# A Minibinder for the RNA 2',3'-Cyclic Phosphodiesterase of *Alkalibacillus*

The target is RNA 2',3'-cyclic phosphodiesterase from *Alkalibacillus*.

Target sequence: MGHYFIGIKIPTDICQGLLKWQEAVQPYVSYRQWVHVQDFHITLKFLGPVSDQQVSKLIEQLNDLMFVKRFESTITGVSFFGQRKQPRVLFAKLDHLNELHQLKTEIESTCASLGFEEESRPFKPHITLAKKWKNPKKHLEQDLNNEIQPILETIQMTEFHLFKIDPKTQPKYEIIKTFHFTETGED

Starting binder sequence: MTAAEARQRARDLARQMEEEAAALASSSVPPFNYQDGDGSYDGLKRFVENPTPETTEYYAEVLQ

This is the structural model for those sequences.
């Protein structure tokens, strides 16, 4: 029995931009954990522990989401969860979220049919960059959006993944299965 | 870390997420379920309420 989540891996060229953002903001923040460049993703649903039998059933049912069309999104800057002076999570923001919310709804319905609990609160898509503020004497004083260069490339959302989590490794997240969105015939 | 320490850190993190959500509830932005590749608010609550040896080992690593 392992731990899993469903998510979208960020394309490699955009990951290089996010790595540069992590580097640019370092003087102004203090985090214990920085997301590895190969681990940037959007989490759609954290599943927790899943048996091997349930993994197989989940993969079968997720394959049935083949009707979801490809879409695009863009990264628009950084924001935070938690206290203003020592935010718990630093993340990259996304726009064009309607398709992500639609995909989340389909994933929730599929997972519920397999006995996974529906989430108790609304979905807020994001790309975590760092978490767990470290130095209790340091405060965030700068607008970090002034310290980063814009990422101008769009994210082409062509697939989502089932990930297995190994918290003892870097990178931590292994793609177990990829699920491709349908094409319009143009790709 | 010990099982008791992992469970306590999970309680503290869940409380932090509750406080974050409560602060947002005074605005027009609804509270949300924080989640990433390592966990979620709902997953932390399940662990705190019904720990297993498997989830204890997982959170002992994730929450160090």
């Amino acid at each position: 029995m392992g731990h899993y989540f469903i998510g979208i891996k960020i394309p490699t060229d955009i990951c290089q931009g996010l790595l540069k953002w992590q580097e640019a903001v370092q003087p102004y923040v203090s985090y214990r954990q920085w997301v590895h460049v190969q681990d940037f993703h959007i989490t759609l649903k954290f599943l927790g522990p899943v048996s091997d039998q349930q993994v197989s059933k989940l993969i079968e049912q997720l394959n049935d989401l083949m009707f979801v069309k490809r879409f695009e999104s863009t990264i628009t800057g950084v924001s935070f969860f938690g206290q203003r002076k020592q935010p718990r999570v630093l993340f990259a923001k996304l726009d064009h979220l309607n398709e992500l919310h639609q995909l989340k709804t389909e994933i929730e319905s599929t997972c519920a049919s397999l006995g996974f609990e529906e989430e108790s609160r609304p979905f807020k898509p994001h790309i975590t960059l760092a978490k767990k503020w470290k130095n209790p004497k340091k405060h965030l004083e700068q607008d970090l959006n002034n310290e980063i260069q814009p990422i101008l490339e769009t994210i082409q959302m062509t697939e989502f993944h089932l990930f297995k989590i190994d918290p003892k490794t870097q990178p931590k997240y292994e793609i177990i299965k990829t699920f491709h969105f349908t094409e319009t015939g143009e790709d | 870390m010990t099982a008791a320490e992992a469970r306590q850190r999970a309680r503290d993190l869940a409380r932090q997420m509750e406080e974050e959500a409560a602060a947002l509830a005074s605005s027009s932005v609804p509270p949300f379920n924080y989640q990433d590749g390592d966990g979620s608010y709902d997953g932390l609550k399940r662990f705190v309420e019904n720990p297993t040896p498997e989830t204890t080992e997982y959170y002992a690593e994730v929450l160090q």

Everything below is computed, not measured: the structures are models, and each outcome rests on an interface score from a structure prediction model, not on an assay.

## Step 1

Once Asn33Trp, Gly37Glu and Ser40Leu are introduced into the binder's central loop, the predicted interaction with the target weakens greatly. Asn33 had hydrogen-bonded to target Glu119, packed on Arg121 and paired backbone to backbone with Pro122; Trp33 only grazes Phe81. Gly37 gives up backbone hydrogen bonds to His41 and Thr43, and position 40 loses its packing on Phe46. The whole pose shifts. Bulky, largely nonpolar Trp is probably a poor stand-in for small, polar Asn, though the three edits are not separated. The starting design remains the running best.

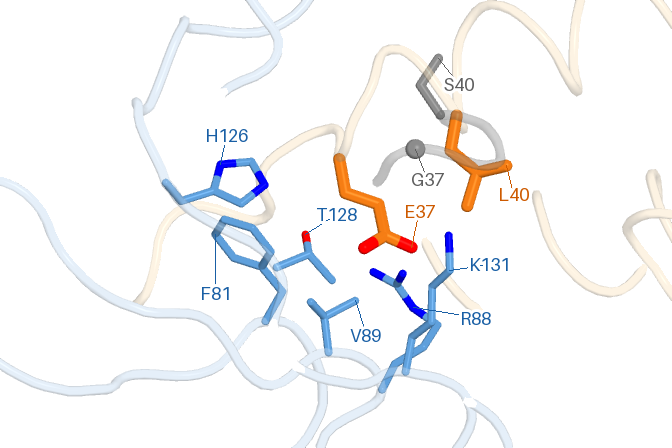
Gly37Glu and Ser40Leu, with the old side chains in gray, the new ones in orange and target residues including Phe81, Arg88 and Lys131 in blue; the old binder is laid onto the new pose. Dashes in these pictures mark polar contacts in a single prediction; a bond that most other predictions lack is treated as absent in the text.

## Step 2

Record for Met17Glu (helix 1), Phe32Leu (loop) and Gly43Leu (helix 2). Predicted outcome: large loss of affinity. Before the edits, Met17 packs on target Arg88, Phe32 packs on Phe81 and Lys124, and Gly43 lightly meets Phe46. Afterwards the model finds no reliable placement for the binder, so there are no new contacts to interpret and no way to share out the blame. The running best is unchanged.

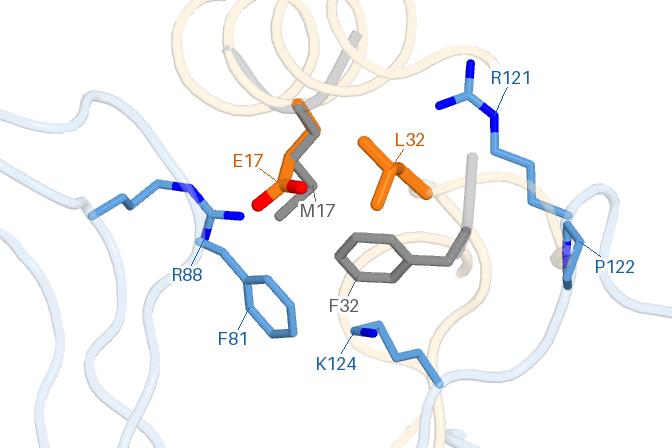
Met17Glu and Phe32Leu near target Phe81, Arg88, Arg121, Pro122 and Lys124, with the variant laid onto the earlier design's pose.

## Step 3

Once Glu20Ile (helix 1) and Tyr58Phe (helix 3) are made, the binder is predicted to grip the target more loosely than the running best does. Glu20 had formed a salt bridge with target Arg88; Ile20 still packs on Arg88 and Gly82, and adds Phe81, but carries no charge. Phe58 keeps Tyr58's packing on His3, Ile165 and Pro167 and also reaches Phe46. The lost charge pairing is the likelier cost, but the edits came together. Neither is carried forward.

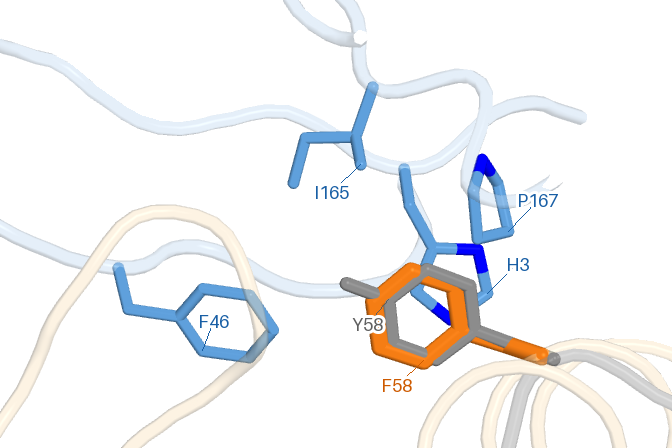
Tyr58Phe beside target His3, Phe46, Ile165 and Pro167.

## Step 4

Relative to the running best, Gly37Asp (loop), Tyr58Phe and Val62Ile (both helix 3) make the binder a poorer binder of the target, by prediction. Asp37 gains salt bridges with target Lys131 and Lys172 and a hydrogen bond to Tyr173, but the backbone hydrogen bonds of Gly37 to His41 and Thr43 disappear. Asp38 meanwhile loses its own links to Lys172 and Tyr173. The new acid may simply take over partners that Asp38 already served. Positions 58 and 62 keep their contacts. The running best stands.

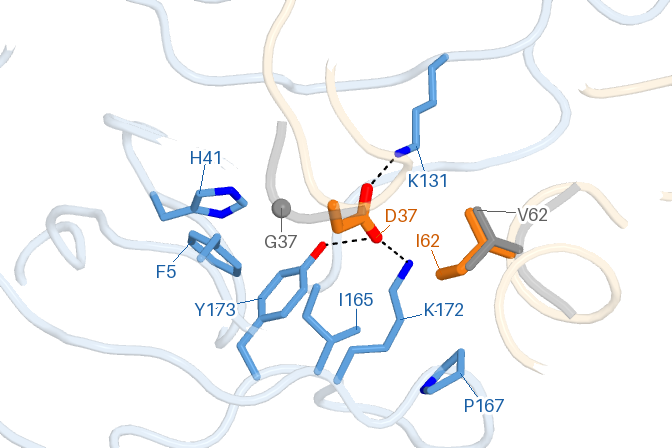
Gly37Asp and Val62Ile near target His41, Lys131, Pro167, Lys172 and Tyr173.

## Step 5

The binder bearing Phe32Gly, Gln35Ser and Gly39Ile, all in the loop, engages the target about as tightly as the running best does, according to the model. Gly32 loses Phe32's packing on target Phe81 and Lys124. Ser35 still packs on Thr43 but drops hydrogen bonds to Glu119, Phe46 and His126. Position 39 touches Phe46 lightly either way. Met17 gains a backbone hydrogen bond to Arg121 and Asp36 one to His41, which may offset the losses. With no advantage shown, the edits are not kept.

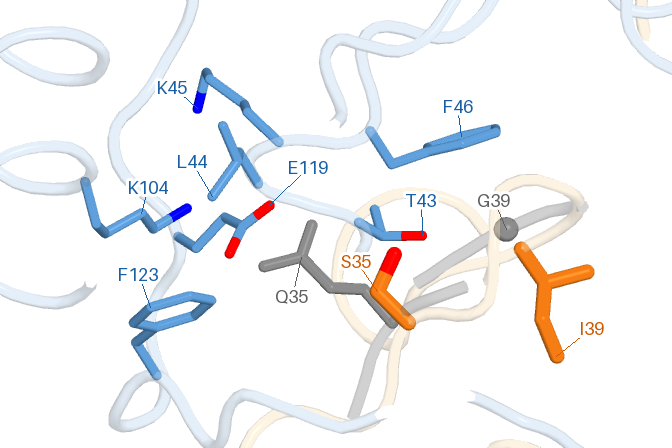
Gln35Ser and Gly39Ile near target Thr43, Phe46, Glu119 and Phe123.

## Step 6

Once Tyr34Asp, Gly39Gln (both loop) and Tyr58Phe (helix 3) are introduced, the predicted interaction between this binder and the target strengthens. Tyr34 had packed on target Phe81, Val89 and His126; Asp34 keeps Phe81 and adds a salt bridge with Arg88. Gln39 makes only light contacts, with Phe46 and Lys131. Phe58 again holds His3, Ile165 and Pro167. An acid facing Arg88 is a plausible source of the gain, though no variant isolates it. All three edits enter the running best.

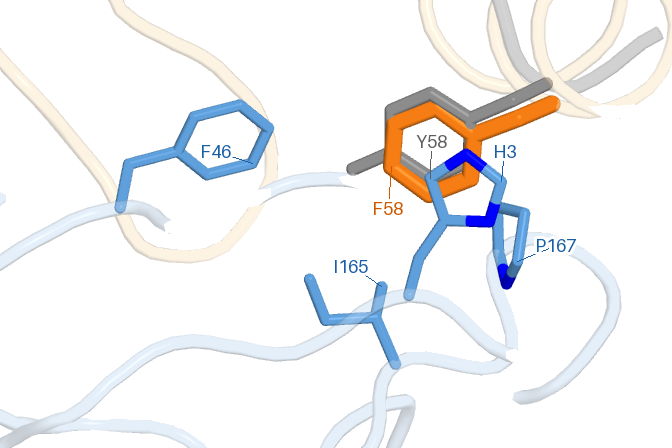
Tyr58Phe beside target His3, Phe46, Ile165 and Pro167.

## Step 7

Record for Gln35Ser, Asp38Glu (both loop) and Gln64Arg (the C-terminal residue). Predicted outcome: gain of affinity. Ser35 keeps its backbone hydrogen bond to target His126 but gives up the side chain's hydrogen bonds to the backbone of Thr43, Leu44 and Phe46. Glu38 keeps the salt bridge with Lys131 and exchanges the one with Lys172 for packing on Lys172 and Tyr173. Arg64 has no steady contact. These changes do not clearly explain the gain. All three edits are carried forward.

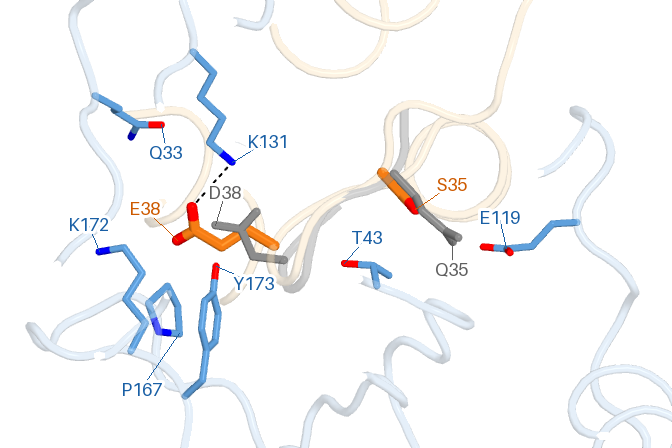
Gln35Ser and Asp38Glu near target Thr43, Glu119, Lys131, Lys172 and Tyr173.

## Step 8

Once Leu13Ser, Glu20Phe (both helix 1) and Asp34Glu (loop) are made, the binder is predicted to grip the target far more loosely than the running best does. In that running best, Glu20 and Asp34 both form salt bridges with target Arg88, which Leu13 also brushes. The variant yields no trustworthy pose. Phe20 removes one of the two charges, a likely cost; whether Glu34 hurts by itself cannot be told. The running best stays.

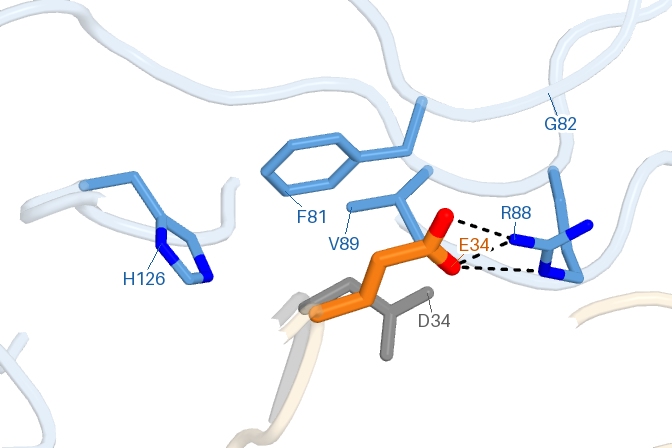
Asp34Glu near target Phe81, Gly82, Arg88, Val89 and His126.

## Step 9

Relative to the running best, Ala21Asp (helix 1), Asp42Ser (helix 2) and Tyr59Leu (helix 3) make the binder a much poorer binder of the target, in the model's estimate. Asp42 had hydrogen-bonded to both the side chain and backbone of target Ser120 and packed on Glu119. Ala21 and Tyr59 made only faint contacts, with Arg121 and Phe46. The variant's placement is too uncertain to read, but a shorter, uncharged Ser42 may not replace Asp42's bonds. Nothing is carried forward.

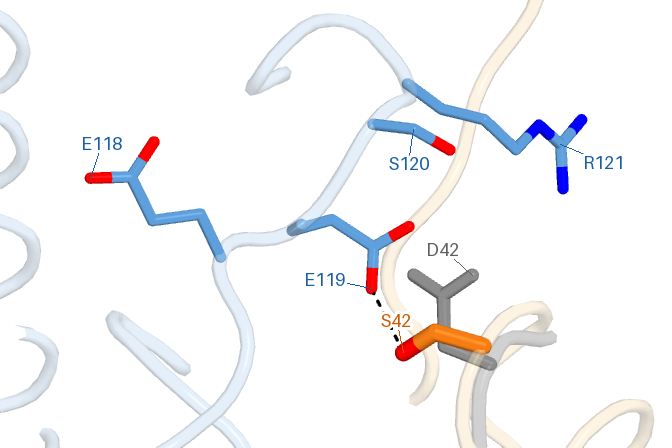
Asp42Ser near target Glu118, Glu119, Ser120 and Arg121.

## Step 10

The binder bearing Met17Asp, Glu18Gln (both helix 1) and Asn33Leu (loop) is predicted to engage the target far less tightly than the running best does. Asp17 forms a salt bridge with target Arg121 but loses Met17's packing on Arg88. Gln18 touches Arg121 as faintly as Glu18 did. Leu33 moves onto Phe81, Gly82 and Arg88, abandoning Glu119, Arg121 and Pro122. Nonpolar Leu cannot supply Asn33's side-chain hydrogen bond, a probable part of the loss. The running best is unchanged.

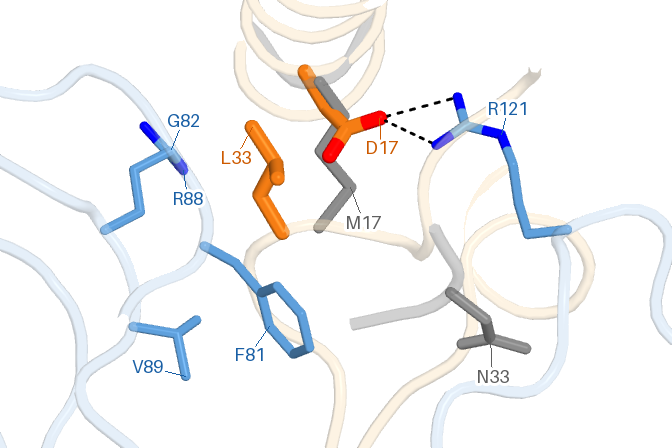
Met17Asp and Asn33Leu near target Phe81, Arg88 and Arg121, with the old binder laid onto the new pose.

## Step 11

Once Glu18Asp (helix 1) and Tyr59Val (helix 3) are introduced, the predicted interaction between this binder and the target strengthens. Glu18 had barely met target Arg121; Asp18 forms a salt bridge with it. Tyr59's faint contact with Phe46 vanishes at Val59. In the loop, Asp36 gains backbone hydrogen bonds to His41 and Thr43, while Gly37 loses its own to His41. The new charge pair plausibly helps, though the edits were not tested apart. Both join the running best.

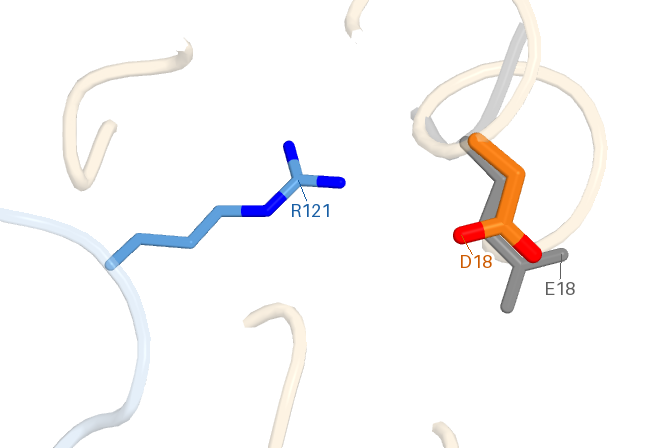
Glu18Asp beside target Arg121.

## Step 12

Record for Asp34Phe, Gln39Ile (both loop) and Arg64Gln (C-terminal residue). Predicted outcome: large loss of affinity. Phe34 still packs on target Phe81 and gains a backbone hydrogen bond to Arg88, but the salt bridge with Arg88 is gone. Ile39 drops a light contact with Lys131, and position 64 matters little by contact. An uncharged ring cannot pair with Arg88 as an acid does, which probably contributes. The running best stands.

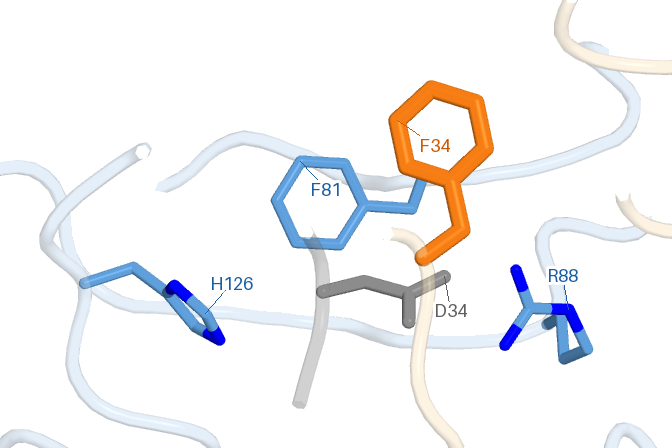
Asp34Phe near target Phe81, Arg88 and His126.

## Step 13

Once Leu13Phe (helix 1), Ser40Met (loop) and Asp42Val (helix 2) are made, the binder is predicted to grip the target far more loosely than the running best does. Leu13 had touched target Arg88 lightly, Ser40 had packed on Phe46, and Asp42 had hydrogen-bonded to Ser120. No dependable pose emerges for the variant. Val42 cannot make side-chain hydrogen bonds, a likely handicap, but the other two edits may share the blame. None is kept.

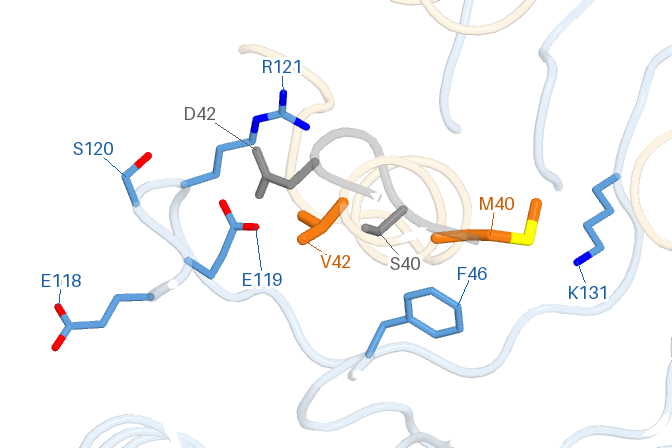
Ser40Met and Asp42Val near target Phe46, Ser120, Arg121 and Lys131.

## Step 14

Relative to the running best, Asp34Val (loop) and Phe58Gln (helix 3) make the binder a much poorer binder of the target, by prediction. Val34 cannot form Asp34's salt bridge with target Arg88, and Gln58 replaces an aromatic ring that packed on His3, Ile165 and Pro167 with a polar chain. Either loss could matter; with no settled pose, the model cannot say which does. The running best is retained.

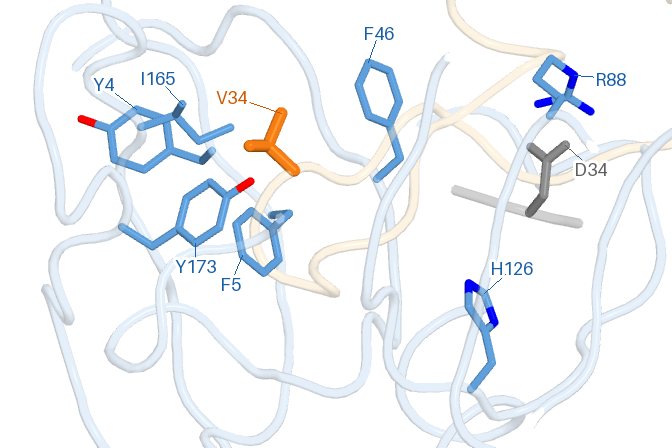
Asp34Val near target Phe46, Arg88, His126 and Tyr173, with the variant laid onto the earlier design's pose.

## Step 15

The binder bearing Gln16Asp (helix 1), Asn33Gln (loop) and Val62Ile (helix 3) is predicted to engage the target far less tightly than the running best does. Gln33 keeps the packing on target Arg121 and the backbone pairing with Pro122, but loses the hydrogen bond to Glu119. Asp16 loses a faint touch on Arg88, while Ile62 keeps its backbone bond to the target's own Gln33 and adds one to Lys132. The longer Gln side chain may fit less well, yet the contacts alone do not account for so large a fall. The edits are dropped.

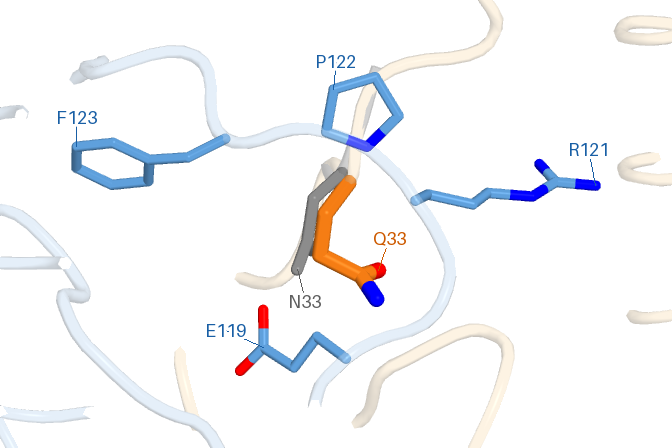
Asn33Gln near target Glu119, Arg121, Pro122 and Phe123.

The overall best is therefore the design reached at Step 11, predicted to be far better than the start.

Final binder sequence: MTAAEARQRARDLARQMDEEAAALASSSVPPFNDSDGEQSYDGLKRFVENPTPETTEFVAEVLR

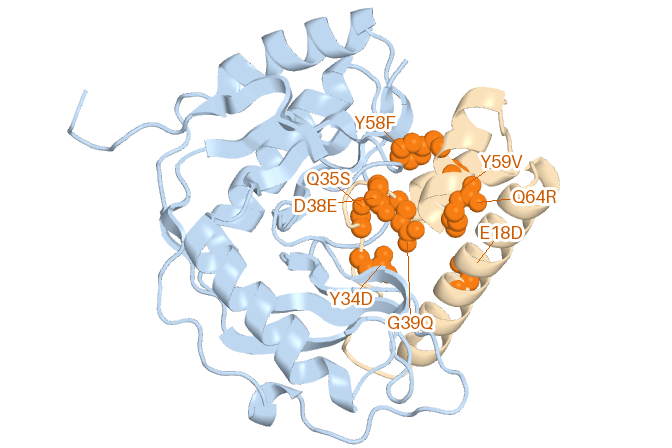
The whole final complex, with the target in pale blue, the binder in pale orange and the side chains that differ from the start as orange spheres.

## What this target wants from a binder

The predictions favor acids facing the target's basic residues: Glu20 and Asp34 at Arg88, Asp18 at Arg121, and Asp36 and Glu38 at Lys131. Position matters as much as charge, since acids at 17 and 37 appear only in losing combinations. Met17 is best left to pack on Arg88, and Gly37 to bond through its backbone.

Asn33 looks demanding: Trp, Leu and Gln all appear in variants that fall far behind. Asp42, bonded to Ser120, likewise seems better kept than changed to Ser or Val. Position 58 wants an aromatic ring against His3, Ile165 and Pro167; Phe serves there, though it appears in both better and worse combinations. Small Ser is tolerated at 35 and seems preferable to Leu or Met at 40, beside Phe46.

What to avoid, then, is trading the acids at 20 and 34 for nonpolar residues, or putting bulk into the loop at 33 and 40. Because every step combined edits, these are leanings of the model, not proven rules for single positions.